Student: The target is a bacterial flavodoxin, with this sequence: MTKSLVIYFSMTNNTKKVAEMIAQELGADTYRIQAKQPYTSEDLNWHNNNSRANREQEDNNSRPEFAGQLPDLTKYDRILIGHPTWWGIPPRIINTVIEKLDLGEKEVATFSTSGGSTYDQAQKVMNELIGSDVKPGRVLSSKKDVENWLRDIDFK

The starting binder is: SVLDRVRKEVYRVIREAGGDRALARERALAMLEKRAPELTEAEREEIAKNIEAFGRNPSALFYH

Predicted structure:
């Protein structure tokens, strides 16, 4: 039986809801990434060039810290990584986590939530972070989106 | 592509315009004239129109 883990970052639970839909479809476990320093409402102020989120996204080398220990991946065959969209790409905390994960030879798929962007820019980032075999990612919102995507990447 | 090269500048234009569509378009054209001189005027106008459209839906670009 294929064992799957959904690792995700979510600020206002939009990504959490999609991660839970995926977990229900696959019988997967979930792991929510927590920022070591929680983001405040002002940190998420998209209009302010100097907000924490905007500063992190403009700095390609920014690696915000996460709290706690990353999960042991040895029992999983598949890792799914979910995130919101911050200026077309993953929040930099996703970079921090991926660089510390032991993904090995596991199948990896990535997904996001967004109010209207495509996954194209995020895919480029994930290809660079994870390497050659990451599945085609997708912006997801509904259970139907999840079902179609999992079928399209041959996970269900 | 030209958008890949100037993407951070595009995002700054959108943020600084704060929802003002005419300002977003005006600043986008000025930025493109400086940062992408290889574009024709028609190409700049099309890209600036797209930049203006992005500013109407910030949740498409920043979603949490």
């Amino acid at each position: 039986m294929t064992k799957s883990l959904v690792i995700y970052f979510s600020m206002t639970n939009n990504t959490k809801k999609v991660a839970e839909m995926i977990a229900q479809e696959l019988g997967a476990d979930t792991y929510r990434i927590q920022a070591k320093q929680p983001y405040t409402s002002e940190d998420l102020n998209w209009h302010n060039n100097n907000s924490r989120a905007n500063r992190e996204q403009e700095d390609n080398n920014s690696r915000p810290e996460f709290a706690g220990q990353l999960p042991d991946l040895t029992k999983y065959d598949r890792i799914l990584i979910g995130h919101p969209t911050w200026w077309g790409i993953p929040p930099r905390i996703i970079n921090t986590v991926i660089e510390k994960l032991d993904l090995g030879e596991k199948e990896v798929a990535t997904f996001s939530t967004s109010g209207g962007s495509t996954y194209d820019q995020a895919q480029k980032v994930m290809n660079e972070l994870i390497g050659s075999d990451v599945k085609p990612g997708r912006v997801l919102s509904s259970k139907k989106d999840v079902e179609n995507w999992l079928r399209d990447i041959d996970f269900k | 592509s030209v958008l890949d090269r100037v993407r951070k500048e595009v995002y700054r234009v959108i943020r600084e315009a704060g929802g003002d569509r005419a300002l977003a378009r005006e600043r986008a054209l000025a930025m493109l004239e400086k940062r992408a001189p290889e574009l024709t005027e028609a190409e700049r106008e099309e890209i600036a129109k797209n930049i203006e459209a992005f500013g109407r839906n910030p949740s498409a670009l920043f979603y949490h």

Tutor: Every structure and outcome we discuss is a computer prediction, and none is measured.

Student: The first trial is R15M with E16L. Binder R15 lies against target W46, N54 and W87 and forms a salt bridge with E58, and both old residues hydrogen-bond to target N49. Would this be a gain or a loss for binding?

Tutor: A predicted loss, with no reliable placement on the target. Neither replacement can make those polar bonds, which may explain it.

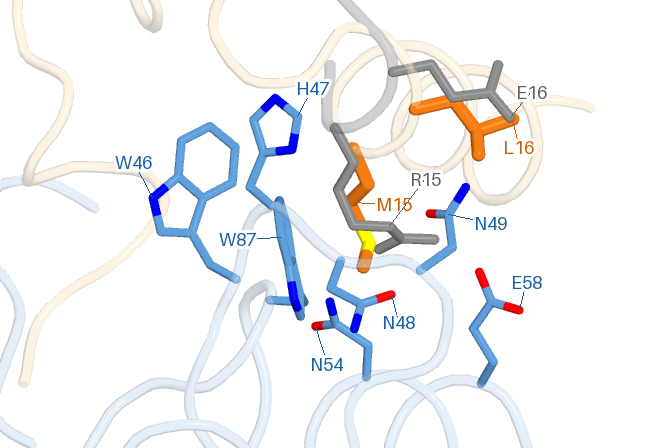
R15M and E16L near target W46, N49, E58 and W87, with old side chains gray, new ones orange and target residues blue. Dashes in these pictures mark polar contacts in a single prediction; the description keeps to bonds found in a majority of the models.

Student: Trial 2 makes R12Y, G18F and F62L. R12 pairs with target E58, G18 grazes H47, and F62 nestles among L44, W46, A53, W86 and W87. Does the variant bind less or more avidly than its parent, the best design so far?

Tutor: Less avidly, the prediction says, and its position is uncertain. Losing a charge pair or shrinking the side chain in that hydrophobic pocket could each contribute.

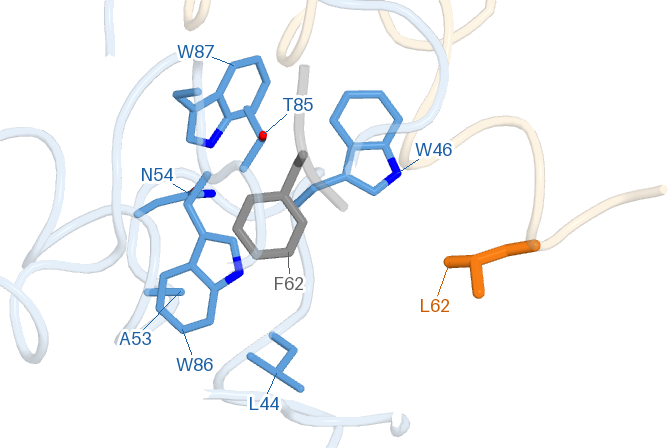
F62L among target L44, W46, A53, W86 and W87.

Student: Trial 3 combines R15W, E16Y and A60N. R15 and E16 share target N49, while A60's backbone bonds to target S114 and S117. Does this raise, lower or preserve binding?

Tutor: It lowers predicted binding and leaves no dependable pose. Aromatic rings might seem to suit the target's tryptophans, but cannot replace arginine's salt bridge.

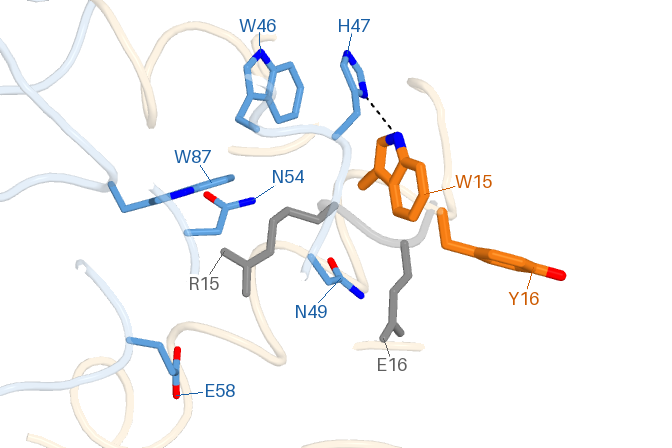
R15W and E16Y near target W46, N49, E58 and W87.

Student: Trial 4 is R7K, A60V and H64F. R7 hydrogen-bonds to target Q121, A60 rests on G116, and H64 holds T12 through its backbone. How well does it bind afterward?

Tutor: Probably less well, and the model cannot place it confidently. Branched valine may crowd the target's glycine-rich loop, though any of the three could be responsible.

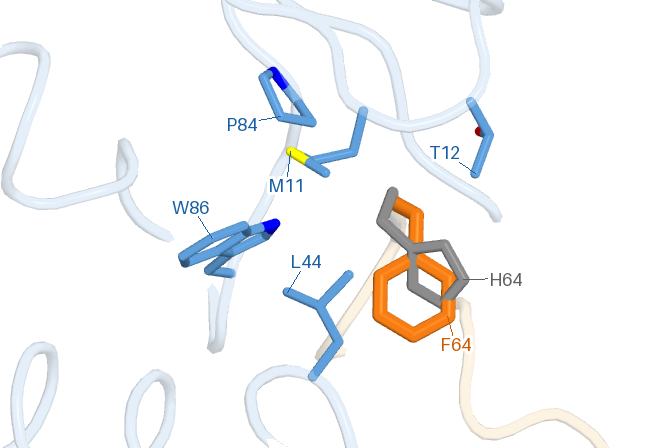
H64F near target M11, T12 and L44.

Student: Trial 5 makes I14V, E16A and F62L. I14 brushes target W46, E16 bonds to N49, and F62 fills the pocket. Gain or loss?

Tutor: A computed loss, again without a trustworthy pose. Both variants carrying F62L fall behind, which hints that the pocket prefers a ring, but other mutations accompany it each time.

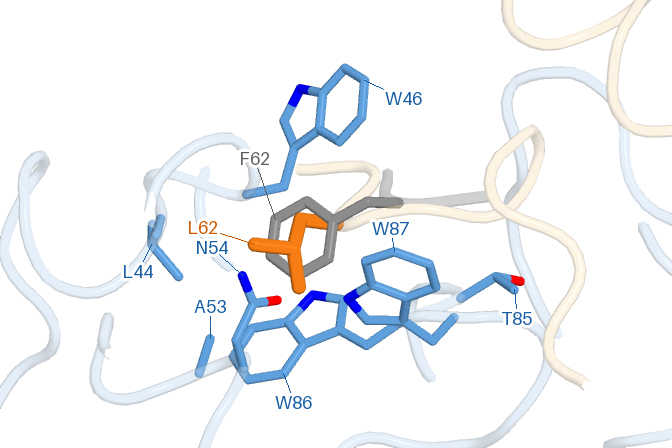
F62L beside target L44, W46, W86 and W87.

Student: Trial 6 pairs N50E with L61F. N50 has no lasting target contact, while L61 leans on target W87 and makes backbone bonds to W87 and G88. Less or more avid?

Tutor: Far more avid in the prediction, so this becomes the parent. E50 hydrogen-bonds to target Q121, and F61 keeps the packing and backbone bond with W87. Elsewhere, binder E46 gains a salt bridge to target K124 and binder F54 meets target W46, although binder K8 sits near the similarly charged target R92. An aromatic partner for tryptophan and a new polar anchor plausibly help, but their shares cannot be separated.

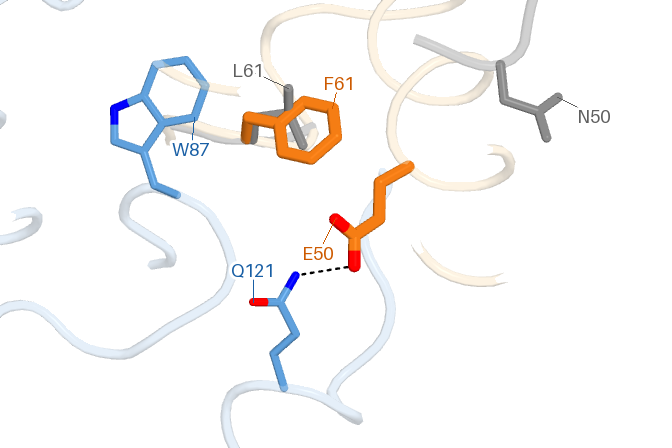
L61F and N50E with target W87 and Q121.

Student: Trial 7 is K8G, S59R and A60Q. K8 bonds to target E58's backbone and N60, S59 to G115, and A60 to S114 and S117. What happens to binding?

Tutor: It is predicted to drop sharply. Q60 keeps the backbone bonds, but G8 and R59 hardly reach the target. Binder F54 gains target W87, while R15 leaves W46 and the K124 salt bridge disappears. The scattered losses suggest a generally loosened fit.

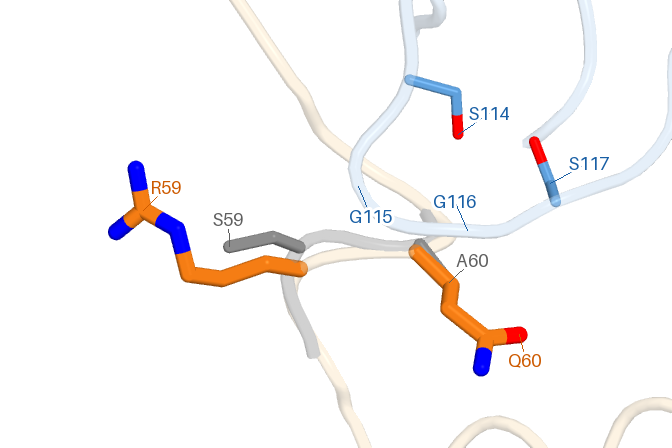
A60Q and S59R along target S114, G115, G116 and S117.

Student: Trial 8 brings Y11F, P58L and F61A. Y11 and F61 both press on target W87, Y11 also bonds to Q121, and P58 skims W46. How well does it bind?

Tutor: Probably much less well, with no convincing pose. Removing Y11's hydroxyl and F61's ring likely weakens two supports around W87.

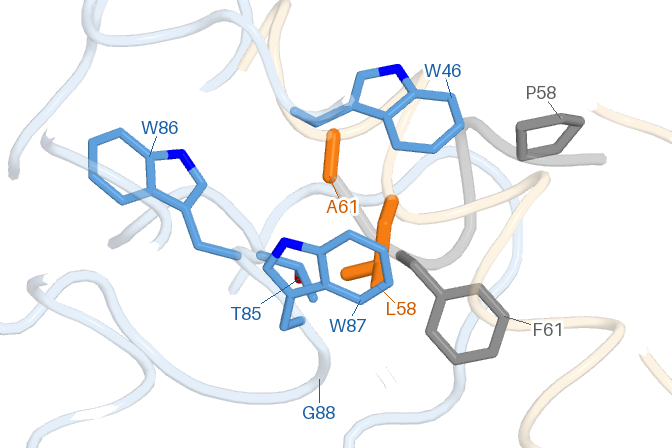
F61A and P58L near target W46 and W87.

Student: Trial 9 is S59T with F61R. Their backbones bond to target G115 and W87 respectively, and F61's ring covers W87. Gain or loss?

Tutor: A large predicted loss, and the binder's placement is unresolved. Arginine can stack on tryptophan, but its charge and flexibility may suit this spot poorly. S59T could also matter.

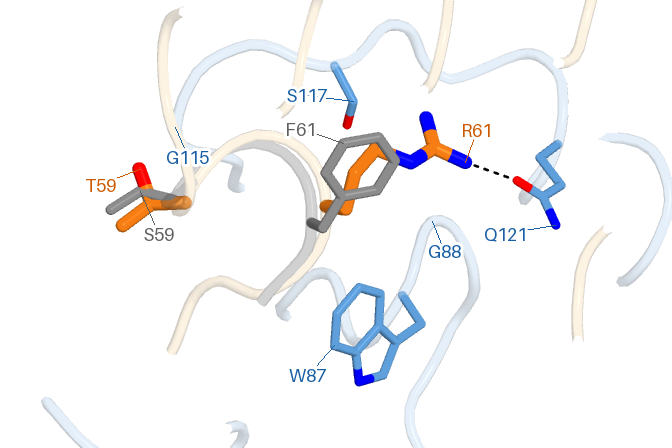
F61R and S59T near target W87 and G115.

Student: Trial 10 makes R7H, R12H and E16L. The old residues engage target Q121, E58 and N49 respectively. Less or more avid?

Tutor: Much less avid, as modelled. H7 still touches Q121, but H12 has no steady partner, L16 scarcely meets N49, and binder K8 releases target E58 and N60. Histidine is shorter than arginine and mostly neutral, so this polar network probably unravels.

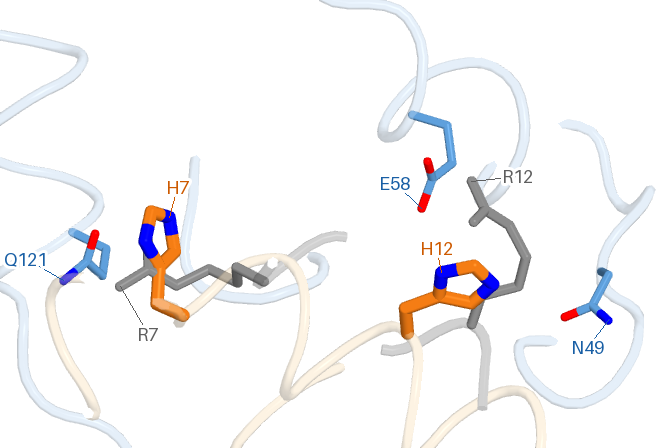
R7H and R12H with target N49, E58 and Q121.

Student: Trial 11 changes the tail with F62Y, Y63P and H64Q. F62 occupies the pocket, Y63 contacts target N14, T85, W86 and T113 through G115, and H64 touches M11, T12 and L44. Does this raise, lower or preserve binding?

Tutor: It raises predicted binding, and this is the new parent. The tail rearranges: P63 takes over the pocket of target L44, W46, A53, W86 and W87, Y62 rests on W46, and Q64's backbone bonds to W86. Binder R15 also gains target H47, and binder F54 gains W87. Proline's rigid ring may fit well between tryptophans, offsetting the surrendered contacts, though the gain belongs to the trio together.

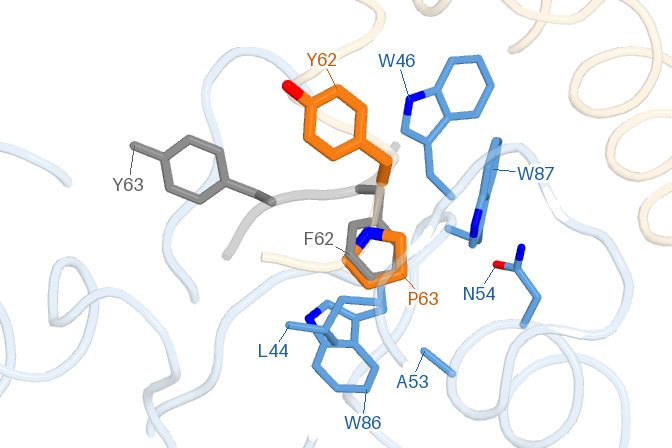
Y63P and F62Y among target L44, W46, A53, W86 and W87.

Student: Trial 12 is Y11S with Y62F. Y11 touches target W87 and Q121, and Y62 lies on W46. How does it bind now?

Tutor: Probably far less well, and no pose is reliable. Serine seems too short to stand in for Y11, but Y62F may share the blame.

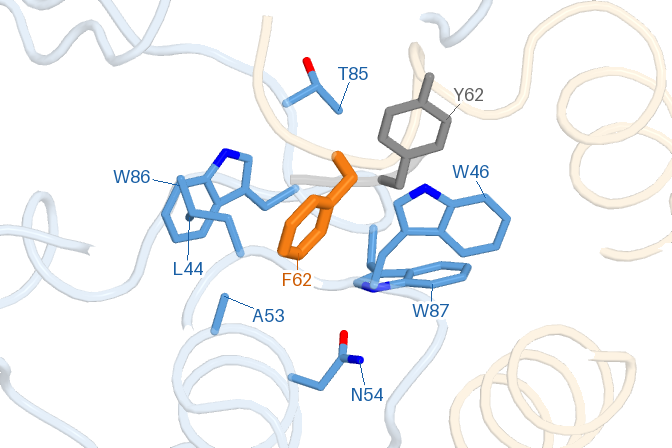
Y62F near target W46, W86 and W87.

Student: Trial 13 combines R15E, G19R and Y62N. R15 spans target W46, H47, N49, N54, E58 and W87, while G19 grazes W46 and Y62 packs against it. Gain or loss?

Tutor: A heavy computed loss, with the pose undetermined. Glutamate at 15 would likely repel target E58, and asparagine at 62 gives up an aromatic surface.

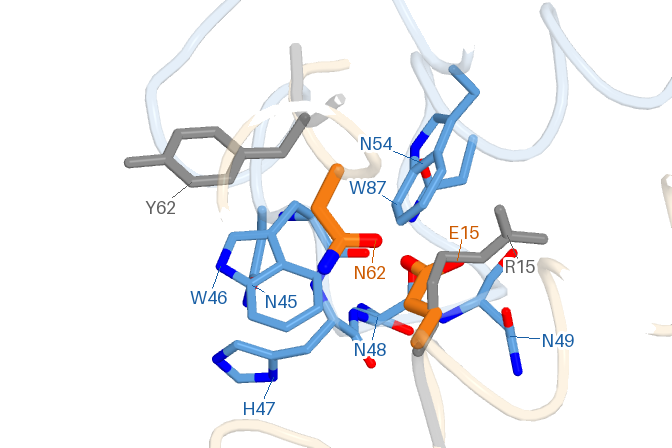
R15E and Y62N near target W46, H47, N49 and W87.

Student: Trial 14 pairs R12K with Y62F. R12 touches target N49 and pairs with E58, and Y62 sits on W46. Less or more avid?

Tutor: Far less avid by prediction. K12 keeps the salt bridge and F62 touches both W46 and W87. However, binder R15, F54 and P63 lose target H47, W87 and L44 respectively. A subtle shift of the tail is possible, but the contacts hardly explain so large a drop.

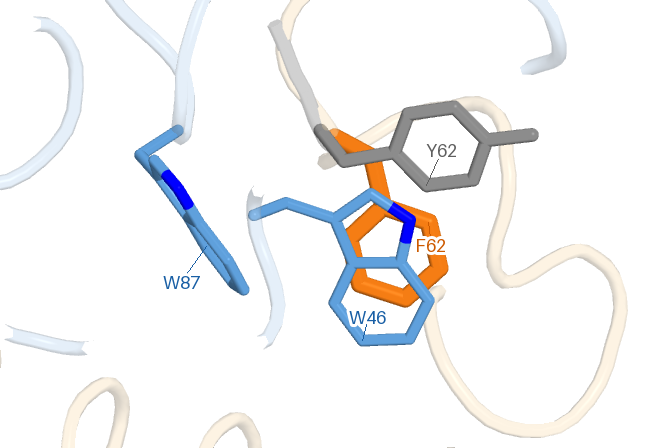
Y62F with target W46 and W87.

Student: Trial 15 is E46M, E50D and F61L. Binder E46 pairs with target K124, E50 bonds to Q121, and F61 lies on W87. What does that do to binding?

Tutor: It greatly lowers predicted binding, leaving no credible pose. Methionine has no charge, aspartate has less reach and leucine is not aromatic, so three anchors may suffer at once.

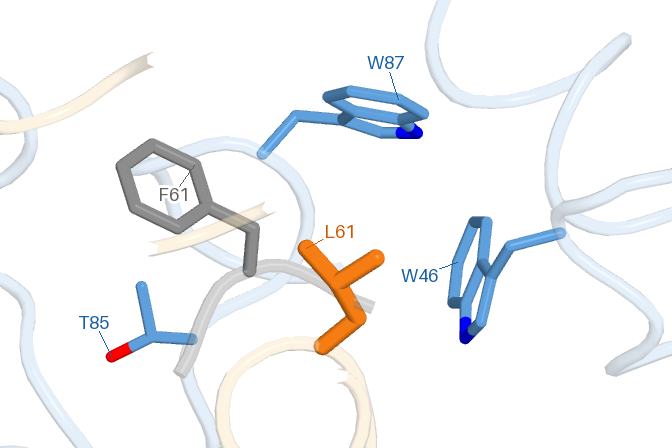
F61L near target W46, T85 and W87.

Student: Trial 16 makes K8Y and R12K. K8 bonds to target E58 and N60, close to the positive R92, and R12 pairs with E58. How well does it bind?

Tutor: Probably less well. Y8 hydrogen-bonds to target N60 and R92, and K12 keeps its salt bridge, but the bond to E58's backbone goes and binder I14 loses target W87. Relieving the charge repulsion is apparently not enough. R12K appears in two weaker variants, though never alone.

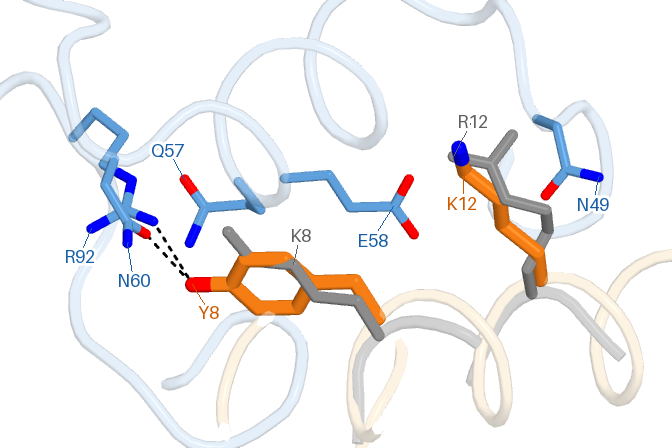
K8Y and R12K with target N49, E58, N60 and R92.

Student: Trial 17 brings Y11E, I14R and Y62L. Y11 and I14 pack against target W87, and Y62 against W46. Gain or loss?

Tutor: A large modelled loss, without a settled pose. Two charges replace hydrophobic neighbours of W87, which probably suits its ring poorly.

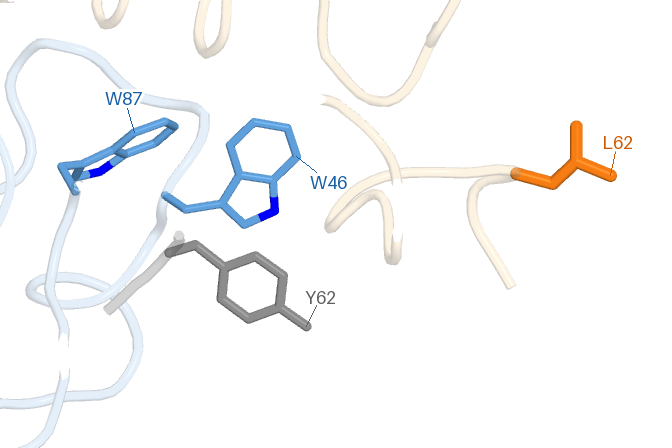
Y62L near target W46 and W87.

Student: Trial 18 is F61M, Y62L and P63L. F61 covers target W87, Y62 touches W46, and P63 fills the pocket. Less or more avid?

Tutor: Much less avid, the model predicts. M61 holds W87 and L62 touches W46 and W86, but L63 moves out to target T113 and S114, and Q64 loses its bond to W86. Hydrophobicity alone seems insufficient, and the rings may set the tail's shape.

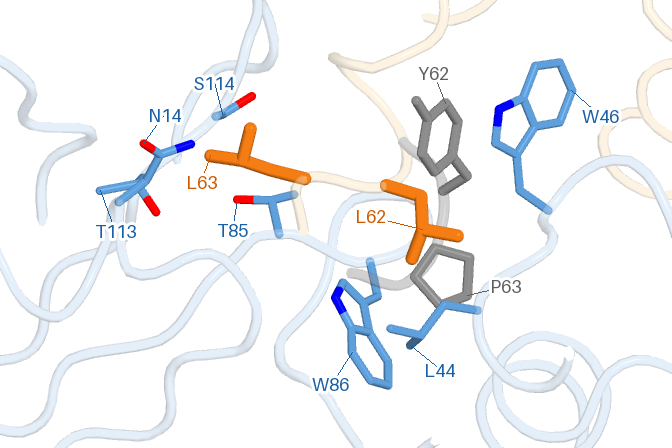
P63L and Y62L near target W46, W86, T113 and S114.

Student: Trial 19 pairs E16D with F61G. E16 bonds to target N49, and F61 packs against W87. Is binding raised, lowered or preserved?

Tutor: Lowered greatly in the prediction, with no firm placement. Glycine removes the ring and makes the tail more flexible, while aspartate may fall short of N49.

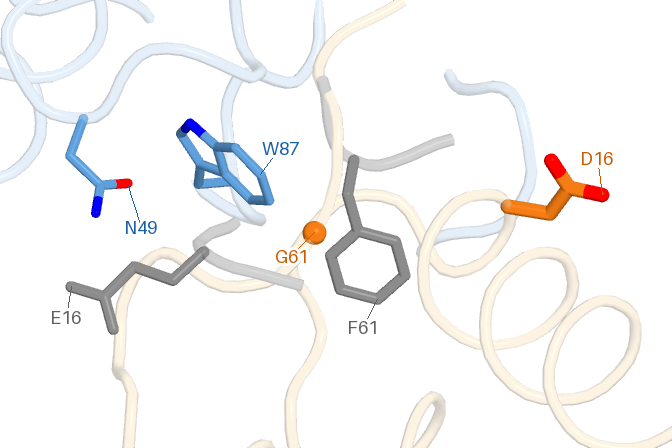
F61G and E16D with target N49 and W87.

Student: Which design is best overall?

Tutor: The one from trial 11, carrying N50E, L61F, F62Y, Y63P and H64Q. It has a confidently modelled interface and is predicted to bind far better than the start.

Its sequence is: SVLDRVRKEVYRVIREAGGDRALARERALAMLEKRAPELTEAEREEIAKEIEAFGRNPSAFYPQ

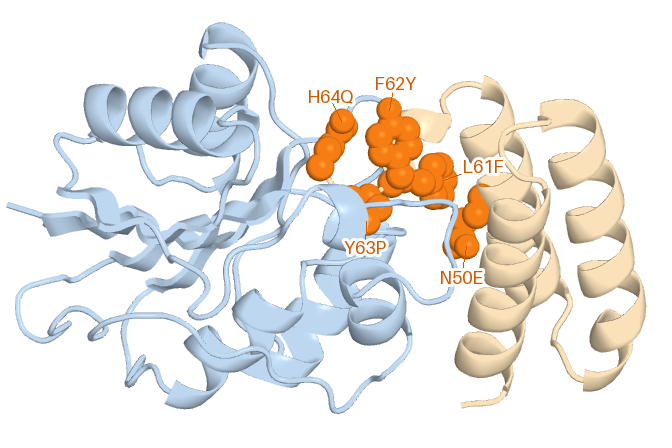
The final complex, with the target pale blue, the binder pale orange and side chains that differ from the start as orange spheres.

Student: What does this target want from a binder?

Tutor: The predictions favor rings against its tryptophans: binder Y11 and F61 on target W87, Y62 on W46, F54 on both, and P63 in the pocket that includes W86. The binder's tail adds backbone bonds to target S114, W86 and W87.

Around that core, they favor long polar side chains: binder R12 and R15 for target E58, K8 for N60, E16 for N49, R7 and E50 for Q121, and E46 for K124.

They disfavor swapping those rings for small, flexible or charged residues, shortening the polar anchors, and removing R15's positive charge. Since every trial combines mutations, these are patterns across variants, and no single position's contribution is isolated.